Comparing antibody Fv variants against an Activator of Hsp90 ATPase homologue domain

Target sequence: MADLKLEREFPVEPATLFAWISDGAKLLQWWGPEGMHVPEHDLDFSRLGPWYSVMQNSEGQQYKVSGHVTHVDPPNSVGFTWAWHDDQDQRGAESHVTFSVTATDSGSRLVLDHRELADAEVAANHNQGWTSSLRKLEANCK

Starting Fv: VH: QVQLVQSGAEVKKPGASVKVSCKAFGYSFFFYVIHWVRQAPGQGLEWVGWILPKTGNTNYAQKFQGRVTMTRDTSISTAYMELSRLRSDDTAVYYCARSEFFGPAFYIWGQGTMVTVSS VL: DIQMTQSPSSVSASVGDRVTIACRASESISNLLNWYQQRPGKAPQLLIYAASRLQSGVPSRFSGSGSGTDFTLTINSLQPEDFATYYCQQTLSASTTFGGGTKLEIK

This is the structural model for those sequences.
Amino acid sequence: MADLKLEREFPVEPATLFAWISDGAKLLQWWGPEGMHVPEHDLDFSRLGPWYSVMQNSEGQQYKVSGHVTHVDPPNSVGFTWAWHDDQDQRGAESHVTFSVTATDSGSRLVLDHRELADAEVAANHNQGWTSSLRKLEANCK
Amino acid sequence: QVQLVQSGAEVKKPGASVKVSCKAFGYSFFFYVIHWVRQAPGQGLEWVGWILPKTGNTNYAQKFQGRVTMTRDTSISTAYMELSRLRSDDTAVYYCARSEFFGPAFYIWGQGTMVTVSS
Amino acid sequence: DIQMTQSPSSVSASVGDRVTIACRASESISNLLNWYQQRPGKAPQLLIYAASRLQSGVPSRFSGSGSGTDFTLTINSLQPEDFATYYCQQTLSASTTFGGGTKLEIK
Repeated sequence: MADLKLEREFPVEPATLFAWISDGAKLLQWWGPEGMHVPEHDLDFSRLGPWYSVMQNSEGQQYKVSGHVTHVDPPNSVGFTWAWHDDQDQRGAESHVTFSVTATDSGSRLVLDHRELADAEVAANHNQGWTSSLRKLEANCK
Repeated sequence: QVQLVQSGAEVKKPGASVKVSCKAFGYSFFFYVIHWVRQAPGQGLEWVGWILPKTGNTNYAQKFQGRVTMTRDTSISTAYMELSRLRSDDTAVYYCARSEFFGPAFYIWGQGTMVTVSS
Repeated sequence: DIQMTQSPSSVSASVGDRVTIACRASESISNLLNWYQQRPGKAPQLLIYAASRLQSGVPSRFSGSGSGTDFTLTINSLQPEDFATYYCQQTLSASTTFGGGTKLEIK
């Protein structure tokens, strides 16, 4: 098992940042690595229950991820489970993601904590994907 | 551990066809696009096309439309590129390369296959 | 197809020099540009993706910059292993394309 943790600071109030990481319409604006889009989804971390997204790259390759929102604590945090689907649409190994928001002197801080990944290589791959997605969030949440 | 292994060098006459194979190891072949890129002696990289192993869908560079066919056999994790009606200016090293999850950044390359077209 | 123009086509430099290589796209590609290094007889190796992000294991003397149509690869304090050919690649379209290459030679 391996974990990853990413931190980013934003020049907005904590409640504003929290909206960008929980509200479905705002999530969709930055969800997925740069160069990908989300043609199909039920993406919303503002309420408990199931969610999913299908990410598609420029070559048409699709990747489906799904889970359940496990907690919603505005404006502080959301948690959700995470599992990729295989070629028969079956969920694989489950991991857990937490987004946490705290105040800073000049705005707010996001902590992204993705736990229970299979190994260090899987964690490194997800770190690259999250880093790319967070660049889109940074571009939007100003 | 992740690698692409290509078939050996080929010598062909003008007008013939060549089929190069690219076998994938250490990852799920189904989920990553395979590109073909060629390089003539002393020249730059030239993109030939890609194949999506999941569906068999392809996209070819305009220059190769009508002469190239890309296929795959998912049961043996192998991609193929066939180039027909060969000309002397098709002499090149032909590489396969794997897209990353997010798109066509080529971290993983095959070793290259030299195709020589001579009279 | 999106055309990628590299300049210069070749450059001579010495160990310790700073070298800058340019790549221009025929239309805006945002930051969807990669850089590759190729040594003679070897497959290309990914150096930089998303215009400015260093691939794992790439020395910090390499940097990429630019957005839109104009991009730059910079090598600070050239090392002997850096004498190679460098290629840019646009990744905006499904029909990815490479620049013509820049050969970096020892002076």

The target is an Activator of Hsp90 ATPase homologue 1/2-like C-terminal domain-containing protein from Alphaproteobacteria. Antibody residues are marked HC (heavy chain) or LC (light chain) and numbered sequentially along each chain; unmarked residues belong to the target. Nothing here is measured experimentally: structures and binding effects alike are computational predictions.

The site includes the Pro33 to Met36 loop, a turn carrying Glu59 between Asn57 and Gln61, nearby Tyr63 and Trp84, the acidic pair Asp86 and Asp87, and a helix bearing Gln128 and Arg135. In the starting model, heavy-chain residues surround Glu59, while the light chain reaches Glu34 and Arg135. Each variant is built on the best design so far, called the baseline.

Predicted affinity after HC Phe30Thr is improved. The phenylalanine in CDR-H1 rests against Asp87, offering a nonpolar ring to a carboxylate. Threonine hydrogen-bonds to Asp87 instead, and its backbone bonds to Gln61. Nearby, HC Val33 gains contact with Gln61, while HC Phe31 loses its packing against Asp86 and Asp87. The better polar match probably outweighs that loss, and this variant becomes the baseline.

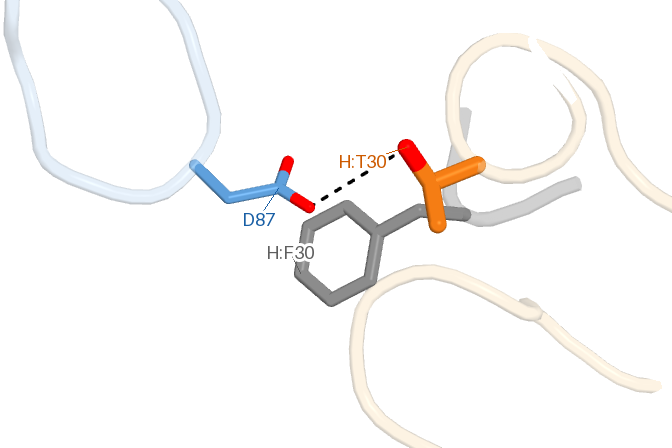
HC Phe30Thr beside Asp87, with the old side chain in gray, the new one in orange and target residues in blue. In every panel, a dashed line is a polar contact in that particular model; the text goes by what most predictions agree on, which may be fewer bonds.

LC Tyr49Lys is flagged for a possible loss of predicted affinity. This framework position only grazes Gln128 with either side chain, and HC Phe101 even gains a backbone hydrogen bond to Tyr63, so the contacts do not explain the result. An extra positive charge in the neighborhood of Arg135 may be unfavorable. The baseline keeps its tyrosine.

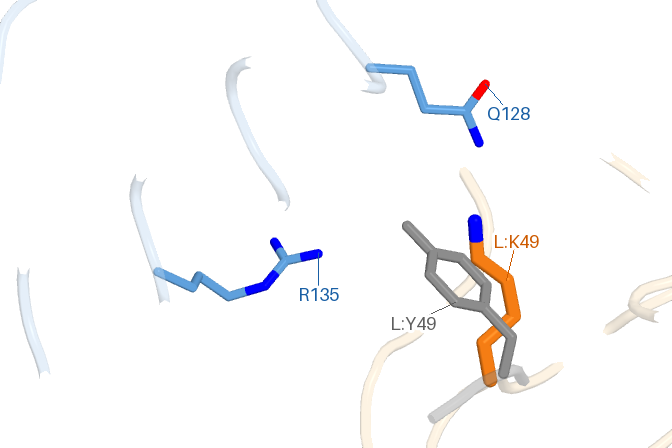
LC Tyr49Lys with the target's Gln128 and Arg135.

With HC Phe102Ile, HC Gly103Asp and HC Pro104Ile, modelled binding deteriorates sharply relative to the baseline. In this stretch of CDR-H3, the phenylalanine lies against Met36, the glycine skims Asn57 and Glu59, and the proline rests on Glu59. The variant has no reliable pose, so its contacts are unknown. Placing an acid near Glu59 while reshaping the loop is a plausible cause, and the set is dropped.

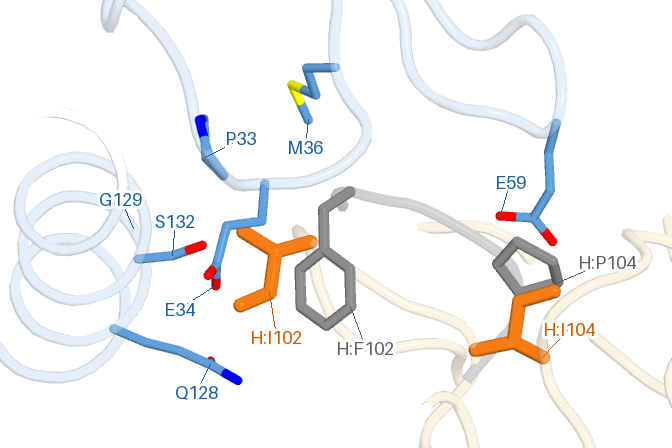
HC Phe102Ile and HC Pro104Ile among target residues including Pro33, Met36, Glu59 and Gln128.

Expected affinity after HC Lys54Asn, HC Phe101Val and LC Arg53Trp is greatly reduced. In the baseline, HC Lys54 touches Asp87, LC Arg53 lies against Arg135, and HC Phe101 sits among Pro33, Met36, Tyr63 and Trp84. Valine is probably too short to span that hydrophobic patch, although three simultaneous changes and an uncertain pose leave the cause open. None is kept.

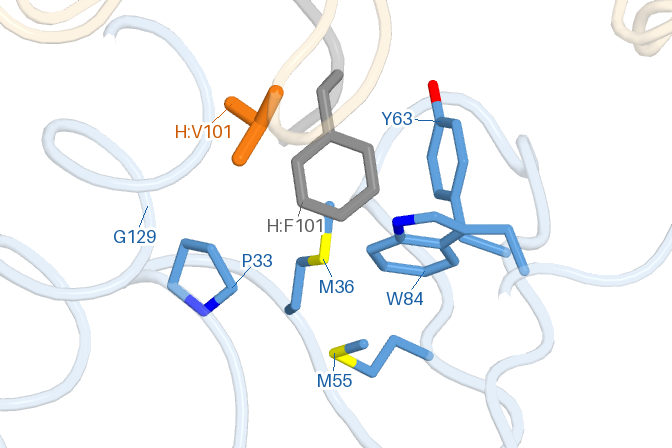
HC Phe101Val with target residues including Pro33, Met36, Tyr63 and Trp84.

The prediction flags HC Glu100Gln with LC Thr91Ser as a possible affinity gain. Both positions are peripheral: the first brushes Asn57, and also Tyr63 once mutated, while the second grazes Ser58 before and after. The clearer changes are elsewhere, as HC Lys54 forms a salt bridge with Asp87 and LC Tyr49 hydrogen-bonds to Gln128. Removing a negative charge near an acidic site may help, but neither mutation is tested alone. Both enter the baseline.

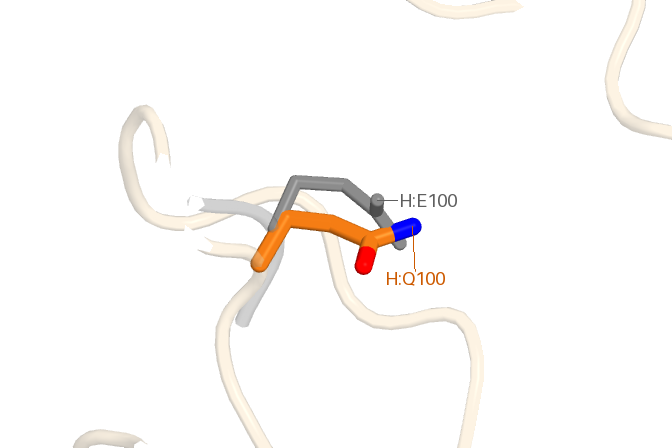
HC Glu100Gln, with no target residue near enough to be drawn.

For HC Phe101Tyr, HC Phe102Asp and HC Gly103Trp, computed binding falls far below the new baseline. These put a hydroxyl on the ring in the hydrophobic patch, a charge where phenylalanine meets Met36, and a bulky indole where there was no side chain. Any of them could disturb CDR-H3, and the model cannot place the variant with confidence. The baseline stands.

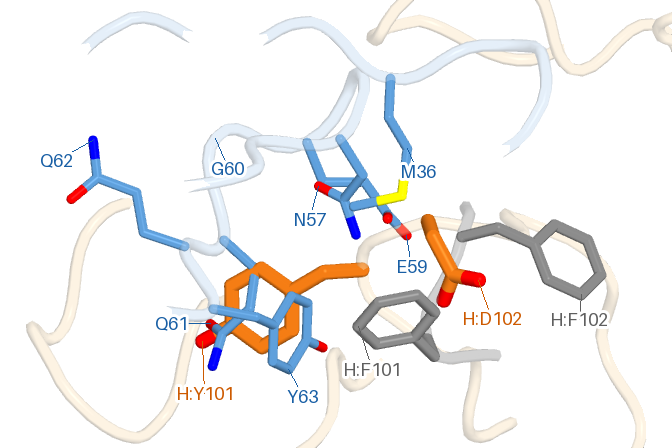
HC Phe101Tyr and HC Phe102Asp laid onto the baseline pose, near Met36, Asn57, Glu59 and Tyr63.

Predicted affinity after HC Phe102Val and LC Ser91Pro is much lower. Valine offers less surface than the ring that covers Met36. LC Ser91 has little contact with Ser58 to lose, but proline restricts the backbone and could distort CDR-L3. Both explanations are inferences, since no dependable complex emerges, and the pair is discarded.

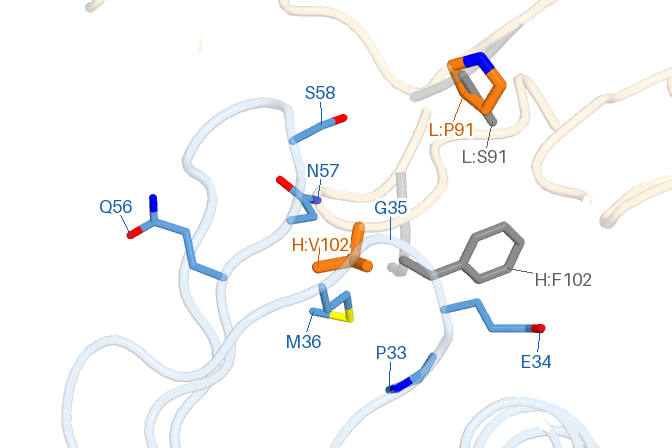
HC Phe102Val and LC Ser91Pro overlaid on the baseline pose, with Pro33 to Met36 and Gln56 to Ser58.

HC Pro104Ile with LC Leu32Phe is flagged for a possible large loss in computed affinity. The proline sits against Glu59, and the CDR-L1 leucine against Glu34 and Gly35. Both replacements remain hydrophobic but are larger and differently shaped, which suggests that fit against these loops matters. The variant's pose is unresolved, and neither mutation is carried forward.

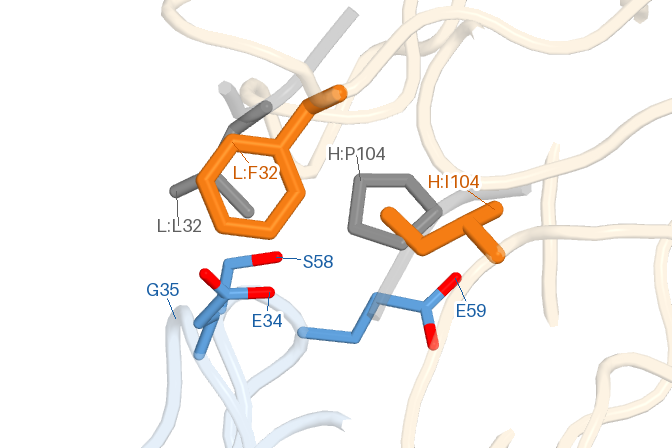
LC Leu32Phe and HC Pro104Ile with Glu34, Gly35, Ser58 and Glu59.

With HC Phe101Gly and HC Pro104Thr, binding is predicted to deteriorate severely against the baseline. Glycine removes the whole ring that contacts Pro33, Met36, Tyr63 and Trp84, and threonine replaces the rigid proline beside Glu59. CDR-H3 probably loses both packing and stiffness. No convincing pose results, so the baseline is unchanged.

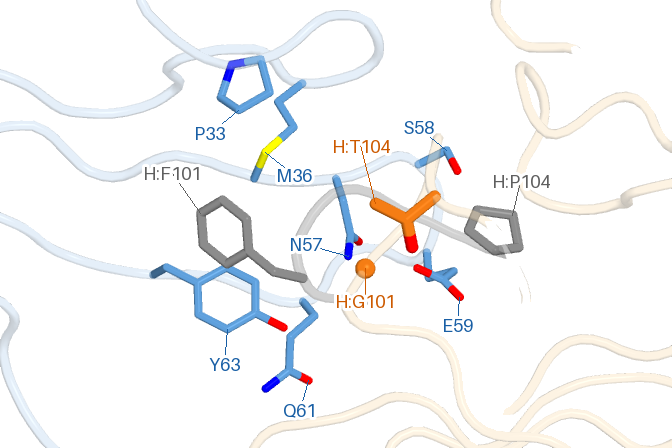
HC Phe101Gly and HC Pro104Thr placed on the baseline pose, with target residues including Pro33, Met36, Glu59 and Tyr63.

Modelled affinity after HC Trp50His, LC Leu32Asn and LC Ala50Gln is strongly reduced. The CDR-H2 tryptophan flanks Glu59, and histidine would cover less of it. Asparagine makes the leucine's contact with Glu34 and Gly35 polar, while glutamine adds length where alanine only just reaches Arg135. Lost packing is a reasonable guess, though there is no trustworthy structure to check. All three are set aside.

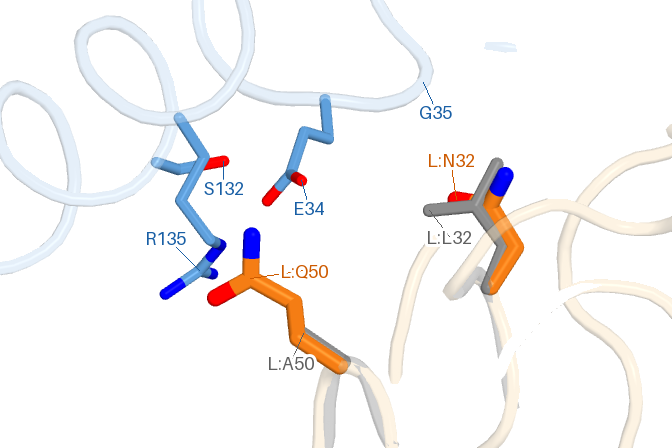
LC Ala50Gln and LC Leu32Asn laid onto the baseline pose, with Glu34, Gly35, Ser132 and Arg135.

The calculation flags HC Phe31Leu with HC Pro104Ala as a possible major affinity loss. HC Phe31 meets Tyr63 through both packing and a backbone hydrogen bond. Leucine could keep the bond but lacks the flat aromatic face, and alanine would loosen the loop beside Glu59. Even these modest substitutions leave the pose uncertain, and they are not retained.

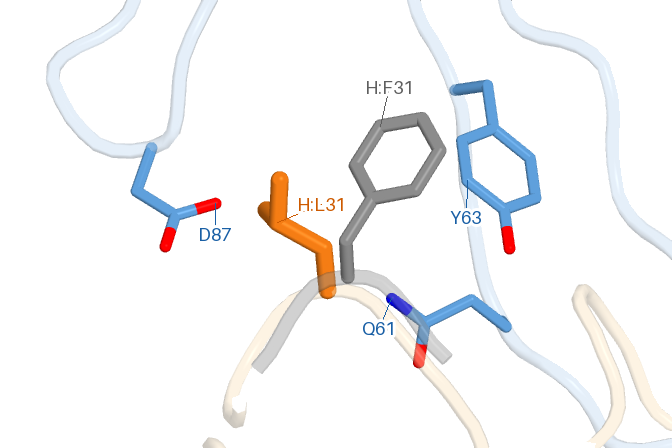
HC Phe31Leu overlaid on the baseline pose, with Gln61, Tyr63 and Asp87.

For HC Phe31Thr, HC Gly103Met and LC Ser93Thr, expected binding is far weaker than the baseline's. The first removes the ring next to Tyr63, the second adds a long side chain close to Asn57 and Glu59, and the third adds a methyl at a glancing contact with Ser58. The heavy-chain changes look more disruptive, but the model gives no firm placement to confirm that. The variant is dropped.

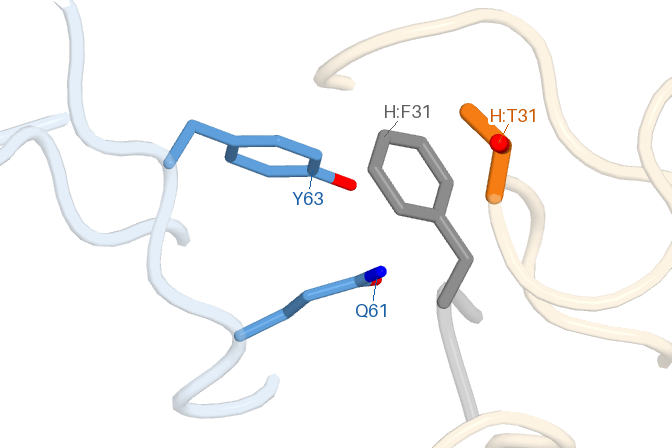
HC Phe31Thr beside Gln61 and Tyr63.

Computed affinity after HC Trp50Arg, LC Tyr49Leu and LC Arg53Ser drops steeply. Arginine might seem a natural partner for Glu59, but it replaces a broad ring that packs there. Leucine cannot make the tyrosine's hydrogen bond to Gln128, and serine gives up packing against Arg135 while removing a like charge. Any electrostatic benefit appears insufficient. The pose is unreliable, and the baseline holds.

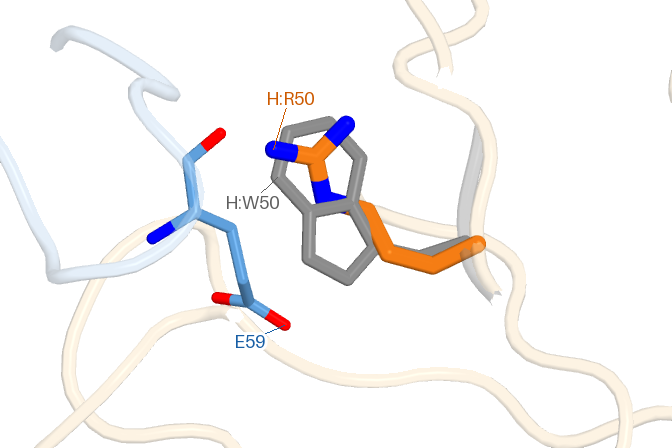
HC Trp50Arg placed on the baseline pose beside Glu59.

HC His35Trp with LC Tyr49Ser is flagged for a possible large fall in predicted affinity. The histidine both hydrogen-bonds to Glu59 and packs against it, in a space that tryptophan may overfill. Serine keeps a hydroxyl but is probably too short to reach Gln128. The model settles on no clear complex, and neither mutation is kept.

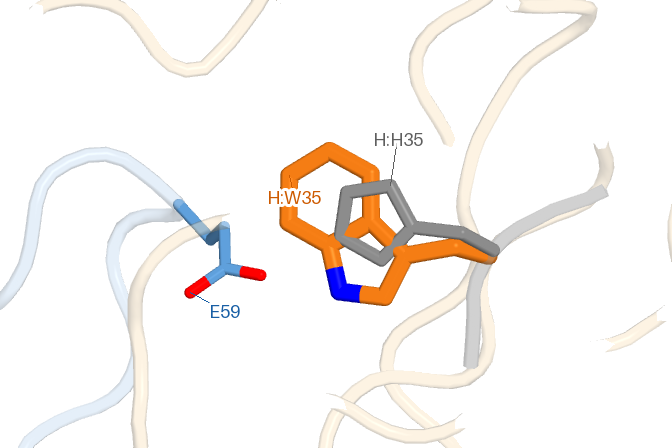
HC His35Trp laid onto the baseline pose next to Glu59.

With LC Asn31Tyr, LC Tyr49Gln and LC Arg53Val, predicted binding improves relative to the baseline. LC Tyr31 trades the asparagine's hydrogen bond to Glu34 for packing against Arg135. LC Val53 rests on Gln128 and removes a positive charge from beside Arg135, while LC Gln49 gives up the hydrogen bond to Gln128 and only grazes it. Facing arginine with an aromatic ring in place of another arginine makes chemical sense, although no single mutation can take the credit.

The heavy chain adjusts too. HC Ser28 gains a hydrogen bond to Asp87, and HC Phe31 regains Asp86 and Asp87, while packing is lost between HC Val33 and Gln61, HC His35 and Glu59, and HC Lys54 and Asp87. All three mutations join the baseline.

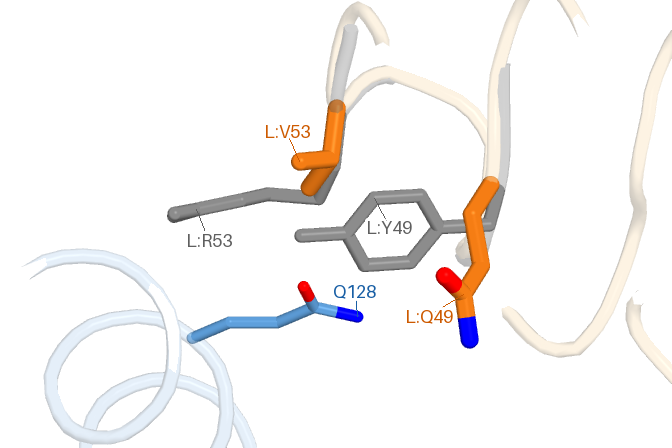
LC Arg53Val and LC Tyr49Gln near Gln128, with the previous binder laid onto the new pose.

Expected affinity after HC His35Lys and HC Pro104Arg is greatly reduced. Both bring positive charge toward Glu59, but they replace the histidine that hydrogen-bonds to it and the proline that lies against it. Two long, flexible cations may crowd this space and repel each other. With no credible pose, that remains an inference, and the pair is rejected.

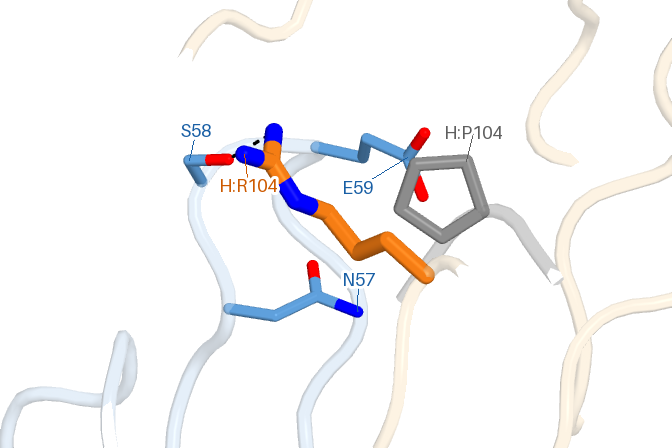
HC Pro104Arg with Asn57, Ser58 and Glu59.

The best design overall carries HC Phe30Thr, HC Glu100Gln, LC Asn31Tyr, LC Tyr49Gln, LC Arg53Val and LC Thr91Ser. Its predicted binding is far better than that of the start, and its interface is modelled with confidence.

Final Fv: VH: QVQLVQSGAEVKKPGASVKVSCKAFGYSFTFYVIHWVRQAPGQGLEWVGWILPKTGNTNYAQKFQGRVTMTRDTSISTAYMELSRLRSDDTAVYYCARSQFFGPAFYIWGQGTMVTVSS VL: DIQMTQSPSSVSASVGDRVTIACRASESISYLLNWYQQRPGKAPQLLIQAASVLQSGVPSRFSGSGSGTDFTLTINSLQPEDFATYYCQQSLSASTTFGGGTKLEIK

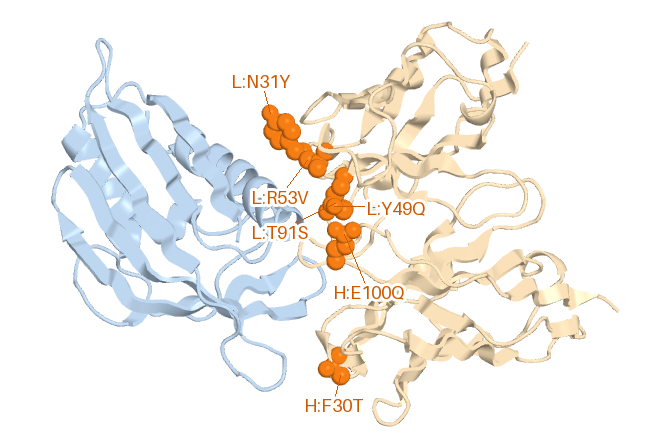
The whole final complex, with the target in pale blue, the binder in pale orange and side chains that differ from the start as orange spheres.

For this target, the predictions favor a close-fitting enclosure around Glu59, with hydrogen bonds from HC His35 and HC Ser99 and packing from HC Val33, HC Trp50 and HC Pro104. They also favor aromatic rings alongside it: HC Phe101 among Pro33, Met36, Tyr63 and Trp84, HC Phe31 on Tyr63, and HC Phe102, which in the final model lies against Pro33, Gln128 and Gly129.

At the edges, they favor small hydroxyl side chains facing Asp87, with HC Thr30 the only gain isolated by a single mutation. Glu34 takes a hydrogen bond from LC Ser30 and packing from LC Leu32, while the helix appears to prefer uncharged partners such as LC Tyr31 and LC Val53.

The predictions argue against positive charge near Arg135, shrinking the central aromatics, replacing HC Gly103 or HC Pro104, and trading the fit around Glu59 for lysine or arginine. Most of those warnings come from combined mutations, so they say more about preserving this arrangement than about any one substitution.